Mutating a nanobody against a GatB/YqeY domain protein

The target is a bacterial GatB/YqeY domain-containing protein, possibly just one domain of it, and the binder is a nanobody.

Target sequence: MTLVNNIQSTMQAAMKSGDSDRVRTLRTLLAKLKEKSIEKGDDLNDGEIIKVFQTAAKQRKESAEMYEKGGRNELAEAELNELAIIEEYLPNQMSKEALAEIVDSVINETGAESMQDMGKVMPEVMKRVAGQADGSTVQELVRTRLSG

Starting nanobody: QVQLVETGGGLVQPGGSLRLSCTASGFTFSTTRPRWVRQAPGKGLEWLSGITAKYGLTTYADSVKGRFTISRDNAKNTLYLQMNSLQPDDTAVYFCAASENYIDSESGELRSTNYWGQGTQVTVSS

Computed backbone of the complex, before any changes:
């Protein structure tokens, strides 16, 4: 079952059980996916869908932080509720140990020796982690390995 | 071998408190979606509380909000449920659960693996 079909089925179940927050959140995400598919000119693969959801999650986190700083706790709570729903569709984050193994393997396979090689290391690591590690976390680990 | 083991259940008087613990082995809670679920006698499973994987948000069912607090200690690989103001209808077997979402390396699809403990009995009775 594709990720989109799974999301549609989950939204239908939430409509039957009266979970209106989940319905609204998933409907918004499905609309964003349709927008991205139109921009691409083709169907999105699951990696592209996960990236849309990662962006949506980050935006909710940042909005919640802004509302908390502004004293708007009710709006912050609404953002956090949506964030929790979106997180159900994100892959788990990779452990630091598993990430280090991938980074070391890629460095070895590419022959990378210094920061000048970042450009050939980073794309391959990001491909292998498949959305299970933040780019900033990966970049910092690669930088540590290549600068030593 | 993946294993979840709940402890801390028992008999408590109405209005009392208990703290449940769940220790994981064979995997790490810090990268999962841990949660508590209960089953009262003759009833189905009721989700109570969970922690989201990336941002660590705590969520609660309306039936327990304000009385129960979920937490975890990643160094001990342990999930907790602090239960206050317990009432007789809180009597149930309490289960620890966790899920991992991963991307299938061949298909690129998001998939899920779920782990469950054996449960611990909580009885609220005079």
């Amino acid at each position: 079952m594709t990720l989109v079909n799974n999301i549609q089925s989950t939204m239908q179940a939430a409509m039957k059980s009266g979970d209106s927050d989940r319905v609204r959140t998933l409907r918004t995400l499905l609309a964003k996916l349709k927008e991205k598919s139109i921009e691409k000119g083709d169907d999105l693969n699951d990696g592209e869908i996960i990236k849309v959801f990662q962006t949506a999650a980050k935006q909710r986190k940042e909005s919640a932080e802004m509302y908390e700083k502004g004293g708007r706790n009710e709006l912050a709570e609404a953002e956090l509720n949506e964030l929790a729903i979106i997180e159900e569709y994100l892959p788990n984050q990779m452990s630091k140990e598993a990430l280090a193994e991938i980074v070391d393997s890629v460095i070895n396979e590419t022959g990378a020796e210094s920061m000048q090689d970042m450009g050939k290391v980073m794309p391959e690591v990001m491909k292998r982690v498949a959305g299970q590690a933040d780019g900033s976390t990966v970049q910092e680990l690669v930088r540590t390995r290549l600068s030593g | 071998q993946v294993q979840l083991v709940e402890t801390g259940g028992g008999l408590v008087q109405p209005g009392g408190s208990l703290r449940l613990s769940c220790t994981a082995s064979g995997f790490t809670f810090s990268t999962t979606r841990p949660r508590w679920v209960r089953q009262a006698p003759g009833k189905g499973l009721e989700w109570l509380s969970g922690i989201t994987a990336k941002y660590g948000l705590t969520t609660y069912a309306d039936s327990v909000k304000g009385r129960f607090t979920i937490s975890r200690d990643n160094a001990k690989n342990t999930l907790y449920l602090q239960m206050n103001s317990l009432q007789p209808d809180d009597t149930a077997v309490y289960f620890c659960a966790a899920s991992e979402n991963y991307i299938d390396s061949e298909s690129g699809e998001l998939r899920s693996t779920n782990y469950w403990g054996q449960g611990t009995q909580v009885t609220v009775s005079s």

The site combines a helical surface, including target Leu83, Ala84 and Glu87, with the loop that follows through Pro91 and Asn92. Numbering runs sequentially along each chain, with no antibody scheme. All structures and outcomes here are computed, so experiments might show something different. Each variant is compared with the parent sequence, meaning the best design so far.

Variant 1. E100Y replaces a CDR3 glutamate that only grazes target Asn92. Is this bad news for binding? Prediction: No, it is good news, and the mutation is kept. Tyr100 rests against target Asn92 and hydrogen-bonds to Gln132, which probably outweighs the loss of a backbone bond from binder Ser99 to Asn92.

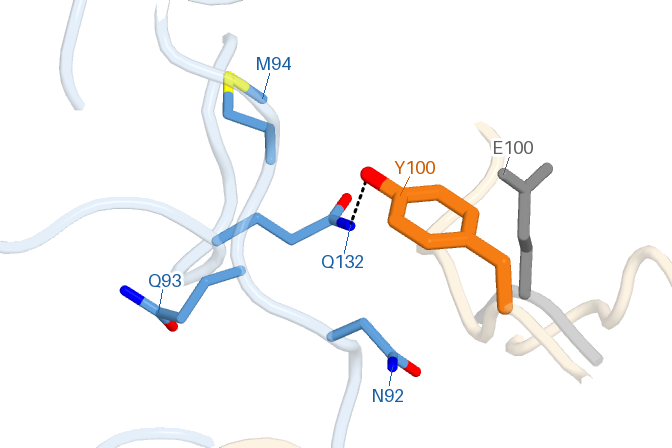
E100Y near target Asn92 and Gln132, with the old side chain gray, the new one orange and target residues blue. Only one of the repeated predictions is pictured each time, with dashes for its possible hydrogen bonds; the text goes by what most predictions agree on, which may be fewer bonds.

Variant 2. T31Y changes a CDR1 threonine whose backbone hydrogen-bonds to target Asn92. What does it do to affinity? Prediction: It raises it, and T31Y joins the parent sequence. Tyr31 keeps the bond and reaches target Met94 and Ser95. Binder Glu109 and Leu110 also gain contacts with target Asp46, so the benefit may come from broader coverage.

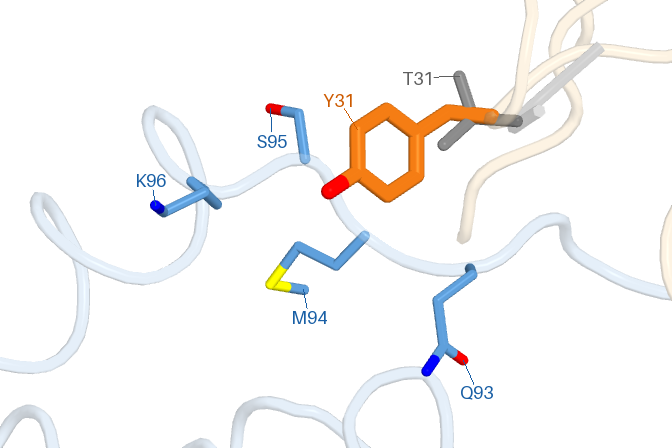
T31Y beside target Gln93, Met94 and Ser95.

Variant 3. L110F alters a CDR3 leucine nestled against target Leu3, Ile50, Tyr89 and Pro91. Which word describes the binding consequence? Prediction: Decline, and a large one. Phe110 loses target Ile50, and binder Ile103 loses target Pro91. The rigid ring probably fits this hydrophobic patch less well than leucine.

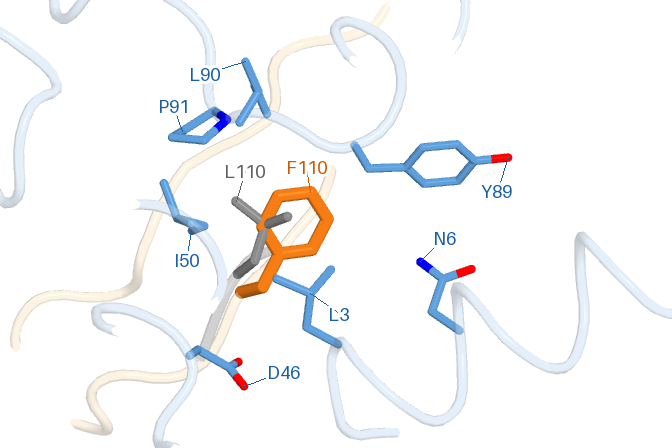
L110F among target Leu3, Ile50, Tyr89 and Pro91.

Variant 4. N101M replaces a CDR3 asparagine that touches target Pro91 and hydrogen-bonds to the backbones of Glu88, Leu90 and Asn92. How does the variant bind compared with the parent sequence? Prediction: More weakly. Met101 keeps its main-chain bonds to target Asn92 and meets Tyr89, but loses Glu88, Leu90 and Pro91. The missing amide, well suited to bonding with exposed backbone, is the likely cause.

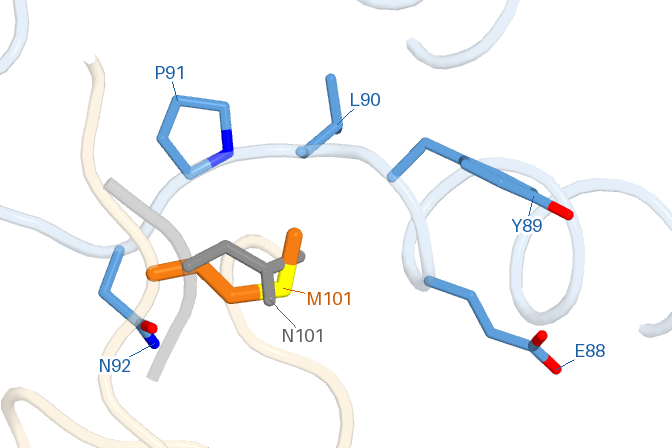
N101M along target Glu88 to Asn92.

Variant 5. Y100E/N101R changes both the tyrosine lying against target Asn92 and the asparagine bonded to target Glu88 and Leu90. Is this bad news for binding? Prediction: Yes, very bad. Glu100 hardly reaches target Asn92, while Arg101 keeps the Glu88 bond and meets Tyr89 but loses Leu90 and Pro91. This variant alone cannot apportion the loss.

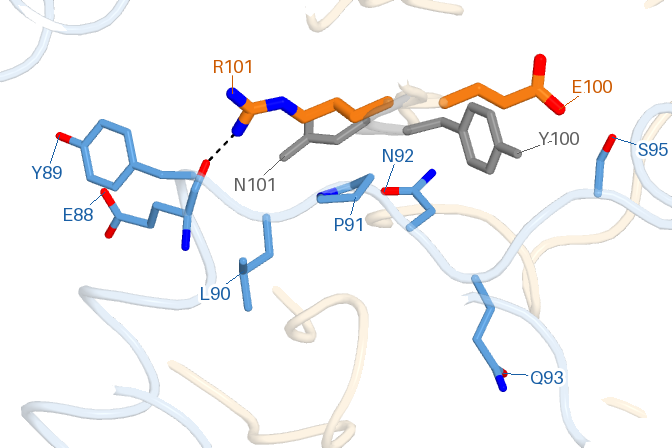
Y100E/N101R beside target Glu88, Leu90 and Asn92.

Variant 6. Y55R replaces a CDR2 tyrosine lying across target Lys61, Leu83 and Glu87. What happens to affinity? Prediction: It falls sharply. The variant cannot be placed reliably, so its contacts are unknown. Losing the ring and bringing a positive charge near target Lys61 are plausible causes.

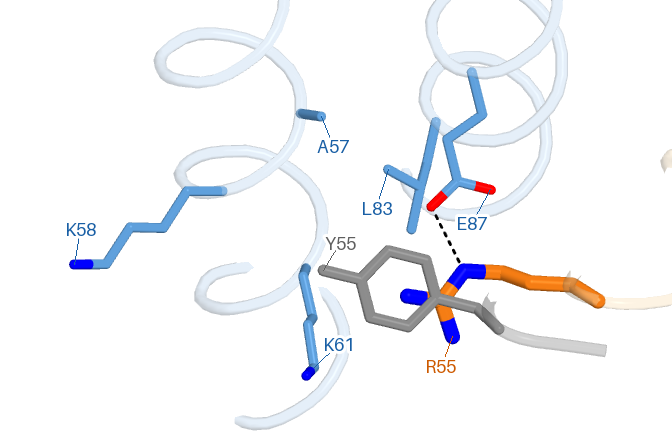
Y55R with target Lys61, Leu83 and Glu87.

Variant 7. Y100A removes the ring resting on target Asn92. What follows for binding? Prediction: Decline. Ala100 scarcely touches that residue and no other contacts change, suggesting that the tyrosine side chain itself contributes.

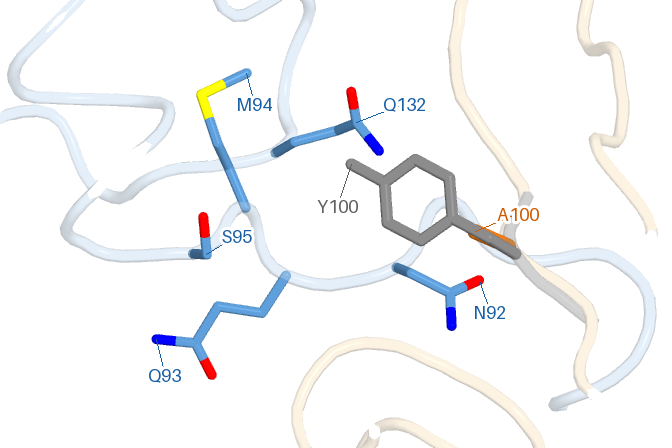
Y100A near target Asn92 and Gln132.

Variant 8. I103R changes a CDR3 isoleucine seated on target Ile50 and Pro91. How does the variant bind relative to the parent sequence? Prediction: Far more weakly. No dependable bound structure emerges, but a long, charged side chain probably suits this nonpolar patch poorly.

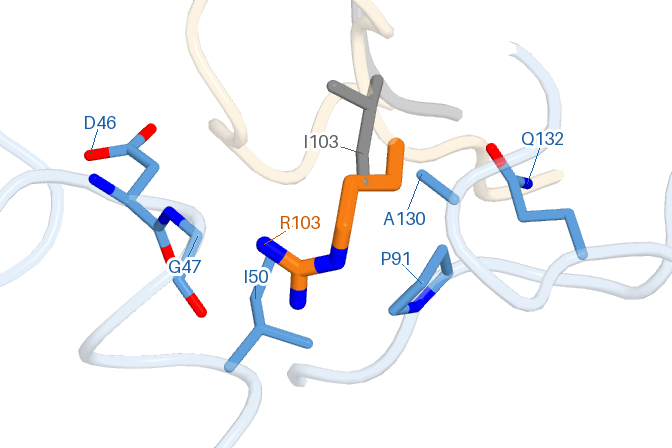
I103R, overlaid on the parent sequence's pose, with target Ile50, Pro91 and Ala130.

Variant 9. T52R/Y55F alters two CDR2 residues. Thr52 touches target Ala84 and hydrogen-bonds to Glu87, while binder Tyr55 covers target Lys61, Leu83 and Glu87. Is the pair bad news for binding? Prediction: Yes, severely so. The new contacts are uncertain. Arginine may crowd the helix, or the tyrosine hydroxyl may matter, but neither mutation is tested alone.

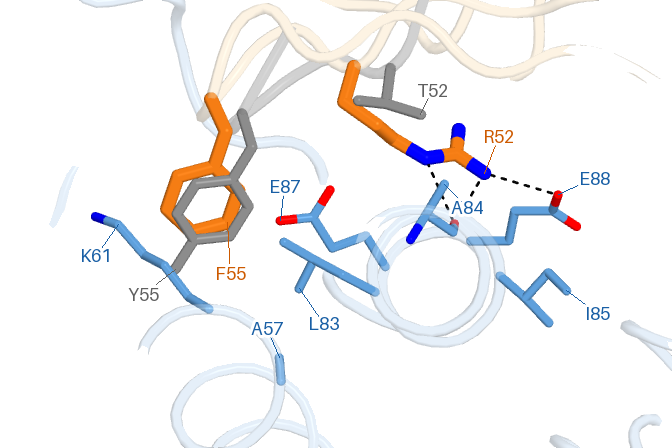
T52R/Y55F with target Lys61, Ala84 and Glu87.

Variant 10. N101R, now alone, replaces the asparagine bonded to the target backbone at Glu88 and Leu90. What does it do to affinity? Prediction: It lowers it. Arg101 still bonds to target Glu88 but loses Leu90 and Pro91, probably because it is too long. The drop is smaller than in variant 5, suggesting that Y100E adds its own cost there.

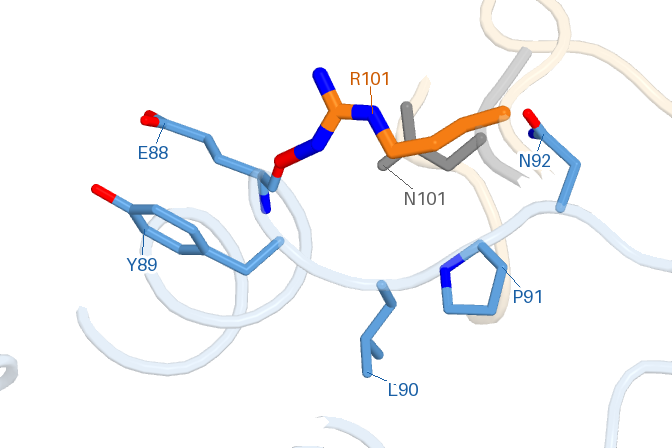
N101R along target Glu88 to Asn92.

Variant 11. K54R exchanges a CDR2 lysine whose backbone bonds to target Glu87. Which word sums up the effect on binding? Prediction: Decline. Arg54 keeps the bond and also leans on Glu87, while binder Tyr31 loses target Met94. These small shifts do not clearly explain the result.

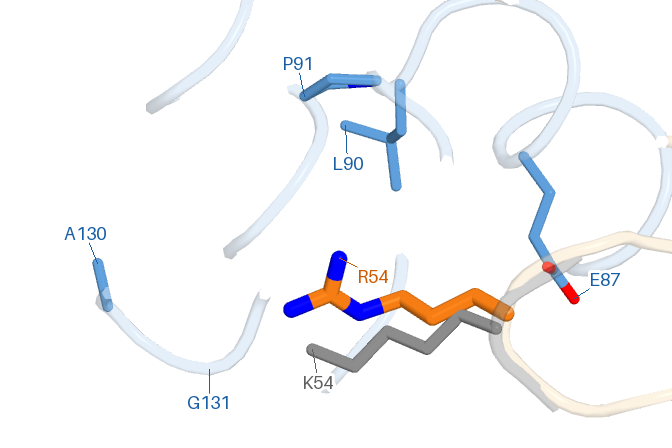
K54R near target Glu87, Leu90 and Pro91.

Variant 12. Y100L/I103S replaces the tyrosine on target Asn92 and the isoleucine on target Ile50 and Pro91. How does binding compare with that of the parent sequence? Prediction: It is much weaker. There is no trustworthy geometry to inspect. Small, polar serine may leave the hydrophobic patch uncovered, though losing the ring could matter too.

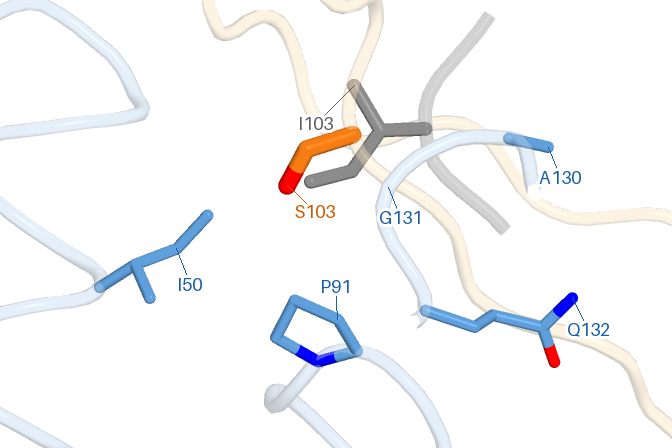
I103S with target Ile50, Pro91 and Ala130.

Variant 13. S99P changes a CDR3 serine that only brushes target Asn92. Is this bad news for binding? Prediction: Yes, very bad. The complex cannot be modelled with confidence. Proline restricts the backbone and removes its amide hydrogen, which may distort CDR3.

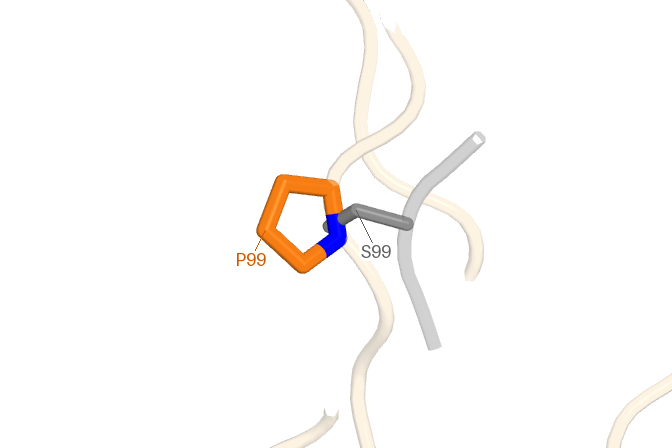
S99P, with no target residue close enough to draw.

Variant 14. G108A adds a methyl group to a CDR3 glycine in faint contact with target Asp46 and Gly47. What happens to affinity? Prediction: It drops steeply. Ala108 still grazes target Asp46, but binder Glu109 loses its contact there. So small a change explains little, and the loop may need a bend that favors glycine.

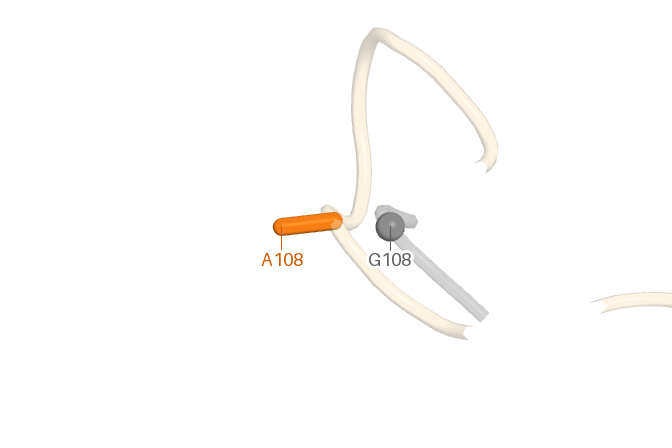
G108A, with no target residue near enough to show.

Variant 15. Y31V/T32Y changes two CDR1 neighbors. Tyr31 touches target Met94 and Ser95 and bonds through its backbone to Asn92, which binder Thr32 only skims. What is the binding consequence? Prediction: Improvement. Both mutations enter the parent sequence. Val31 keeps the bond and sits against target Gln93 and Ser95, while binder Tyr32 remains peripheral. Binder Arg33 regains hydrogen bonds to target Glu87, Leu90 and Asn92, although binder Tyr55 loses its backbone bond to Glu87. The pair may seat CDR1 better, but neither mutation can be credited alone.

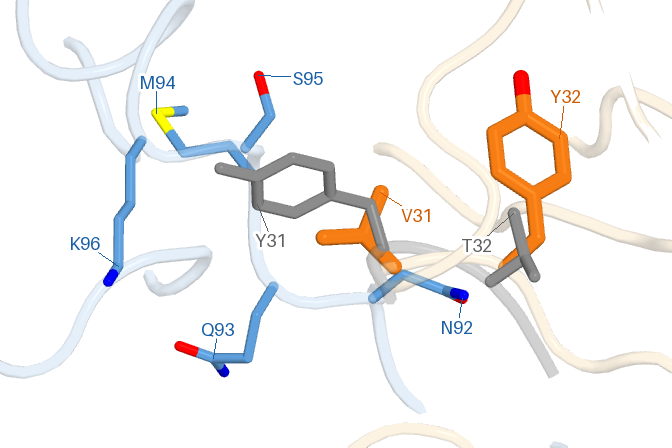
Y31V/T32Y beside target Asn92, Gln93 and Ser95.

Variant 16. R33H/N101Y replaces two side chains that bond to the target backbone, the arginine at Glu87 and Leu90 and the asparagine at Glu88 and Leu90. How does the variant bind compared with the parent sequence? Prediction: Far more weakly. His33 merely grazes target Asn92, and binder Tyr101 keeps only its main-chain bonds to that residue. Losing the polar network probably explains the drop, though each mutation's share is unknown.

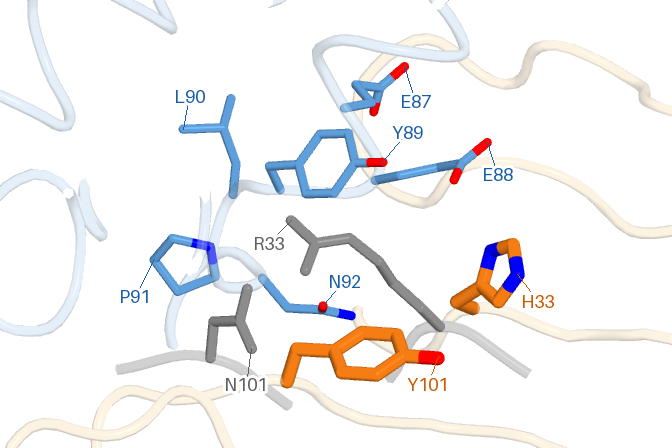
R33H/N101Y along target Glu87 to Asn92.

Variant 17. A53V enlarges a CDR2 alanine that just reaches target Asn92. Is this bad news for binding? Prediction: Yes, it is. Val53 makes only glancing contact with target Glu87 and Asn92. The contacts offer no clear cause, though a branched side chain may strain the loop.

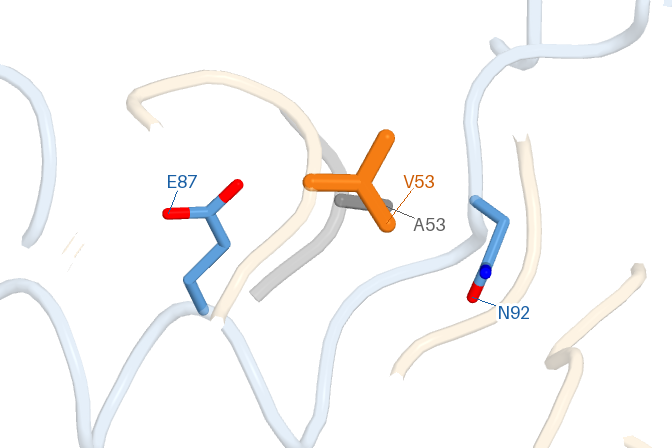
A53V near target Glu87 and Asn92.

Variant 18. A53Y puts a ring on that same alanine at the edge of target Asn92. What does it do to affinity? Prediction: It lowers it greatly. Tyr53 lies against target Asn92 and Gln93, but binder Tyr100 loses its bond to target Gln132, and binder Glu109 leaves target Asp46. Taken with A53V, this suggests that added bulk here disturbs the wider fit.

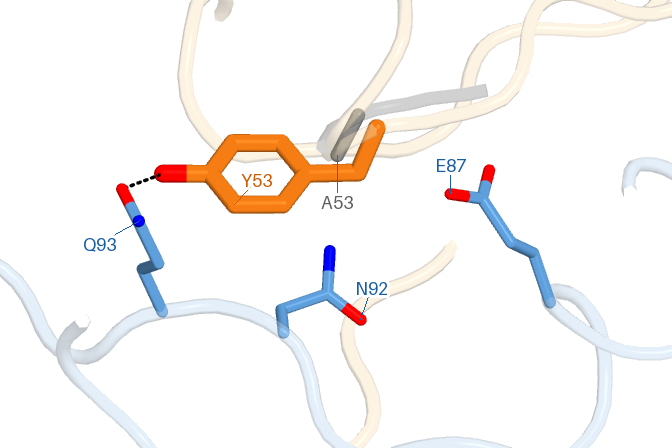
A53Y near target Glu87, Asn92 and Gln93.

The best design overall is variant 15, which is T31V/T32Y/E100Y relative to the start. It is predicted to bind far better than the starting nanobody, with moderate confidence in the modelled interface.

Final sequence: QVQLVETGGGLVQPGGSLRLSCTASGFTFSVYRPRWVRQAPGKGLEWLSGITAKYGLTTYADSVKGRFTISRDNAKNTLYLQMNSLQPDDTAVYFCAASYNYIDSESGELRSTNYWGQGTQVTVSS

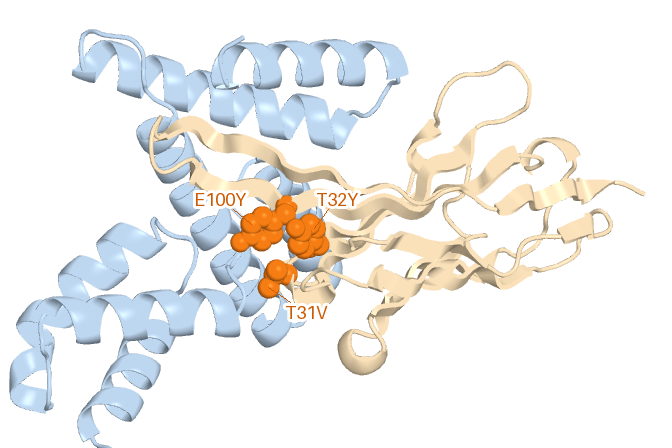
The whole final complex, with the target pale blue, the binder pale orange and side chains that differ from the start as orange spheres.

The predictions favor a binder that grips the target from Glu87 to Asn92 with hydrogen bonds and covers the nonpolar surfaces on either side. Binder Arg33 and Asn101 supply polar groups for the target backbone, Thr52 bonds to target Glu87, and Tyr100 offers a ring to target Asn92 and a hydroxyl to Gln132. On one flank, aliphatic binder Ile103 and Leu110 suit target Ile50 and Pro91. On the other, binder Tyr55 and Leu57 cover the helix around target Leu83. In CDR1, Val31 and Tyr32 are favored as a pair.

In the binder, the predictions argue against arginine at 54, 55 or 103, phenylalanine at 110, longer side chains at 101 and added bulk at 53. They also favor keeping Gly108 and avoiding proline at 99, since residues that hardly touch the target may still set the shape of the loop that does.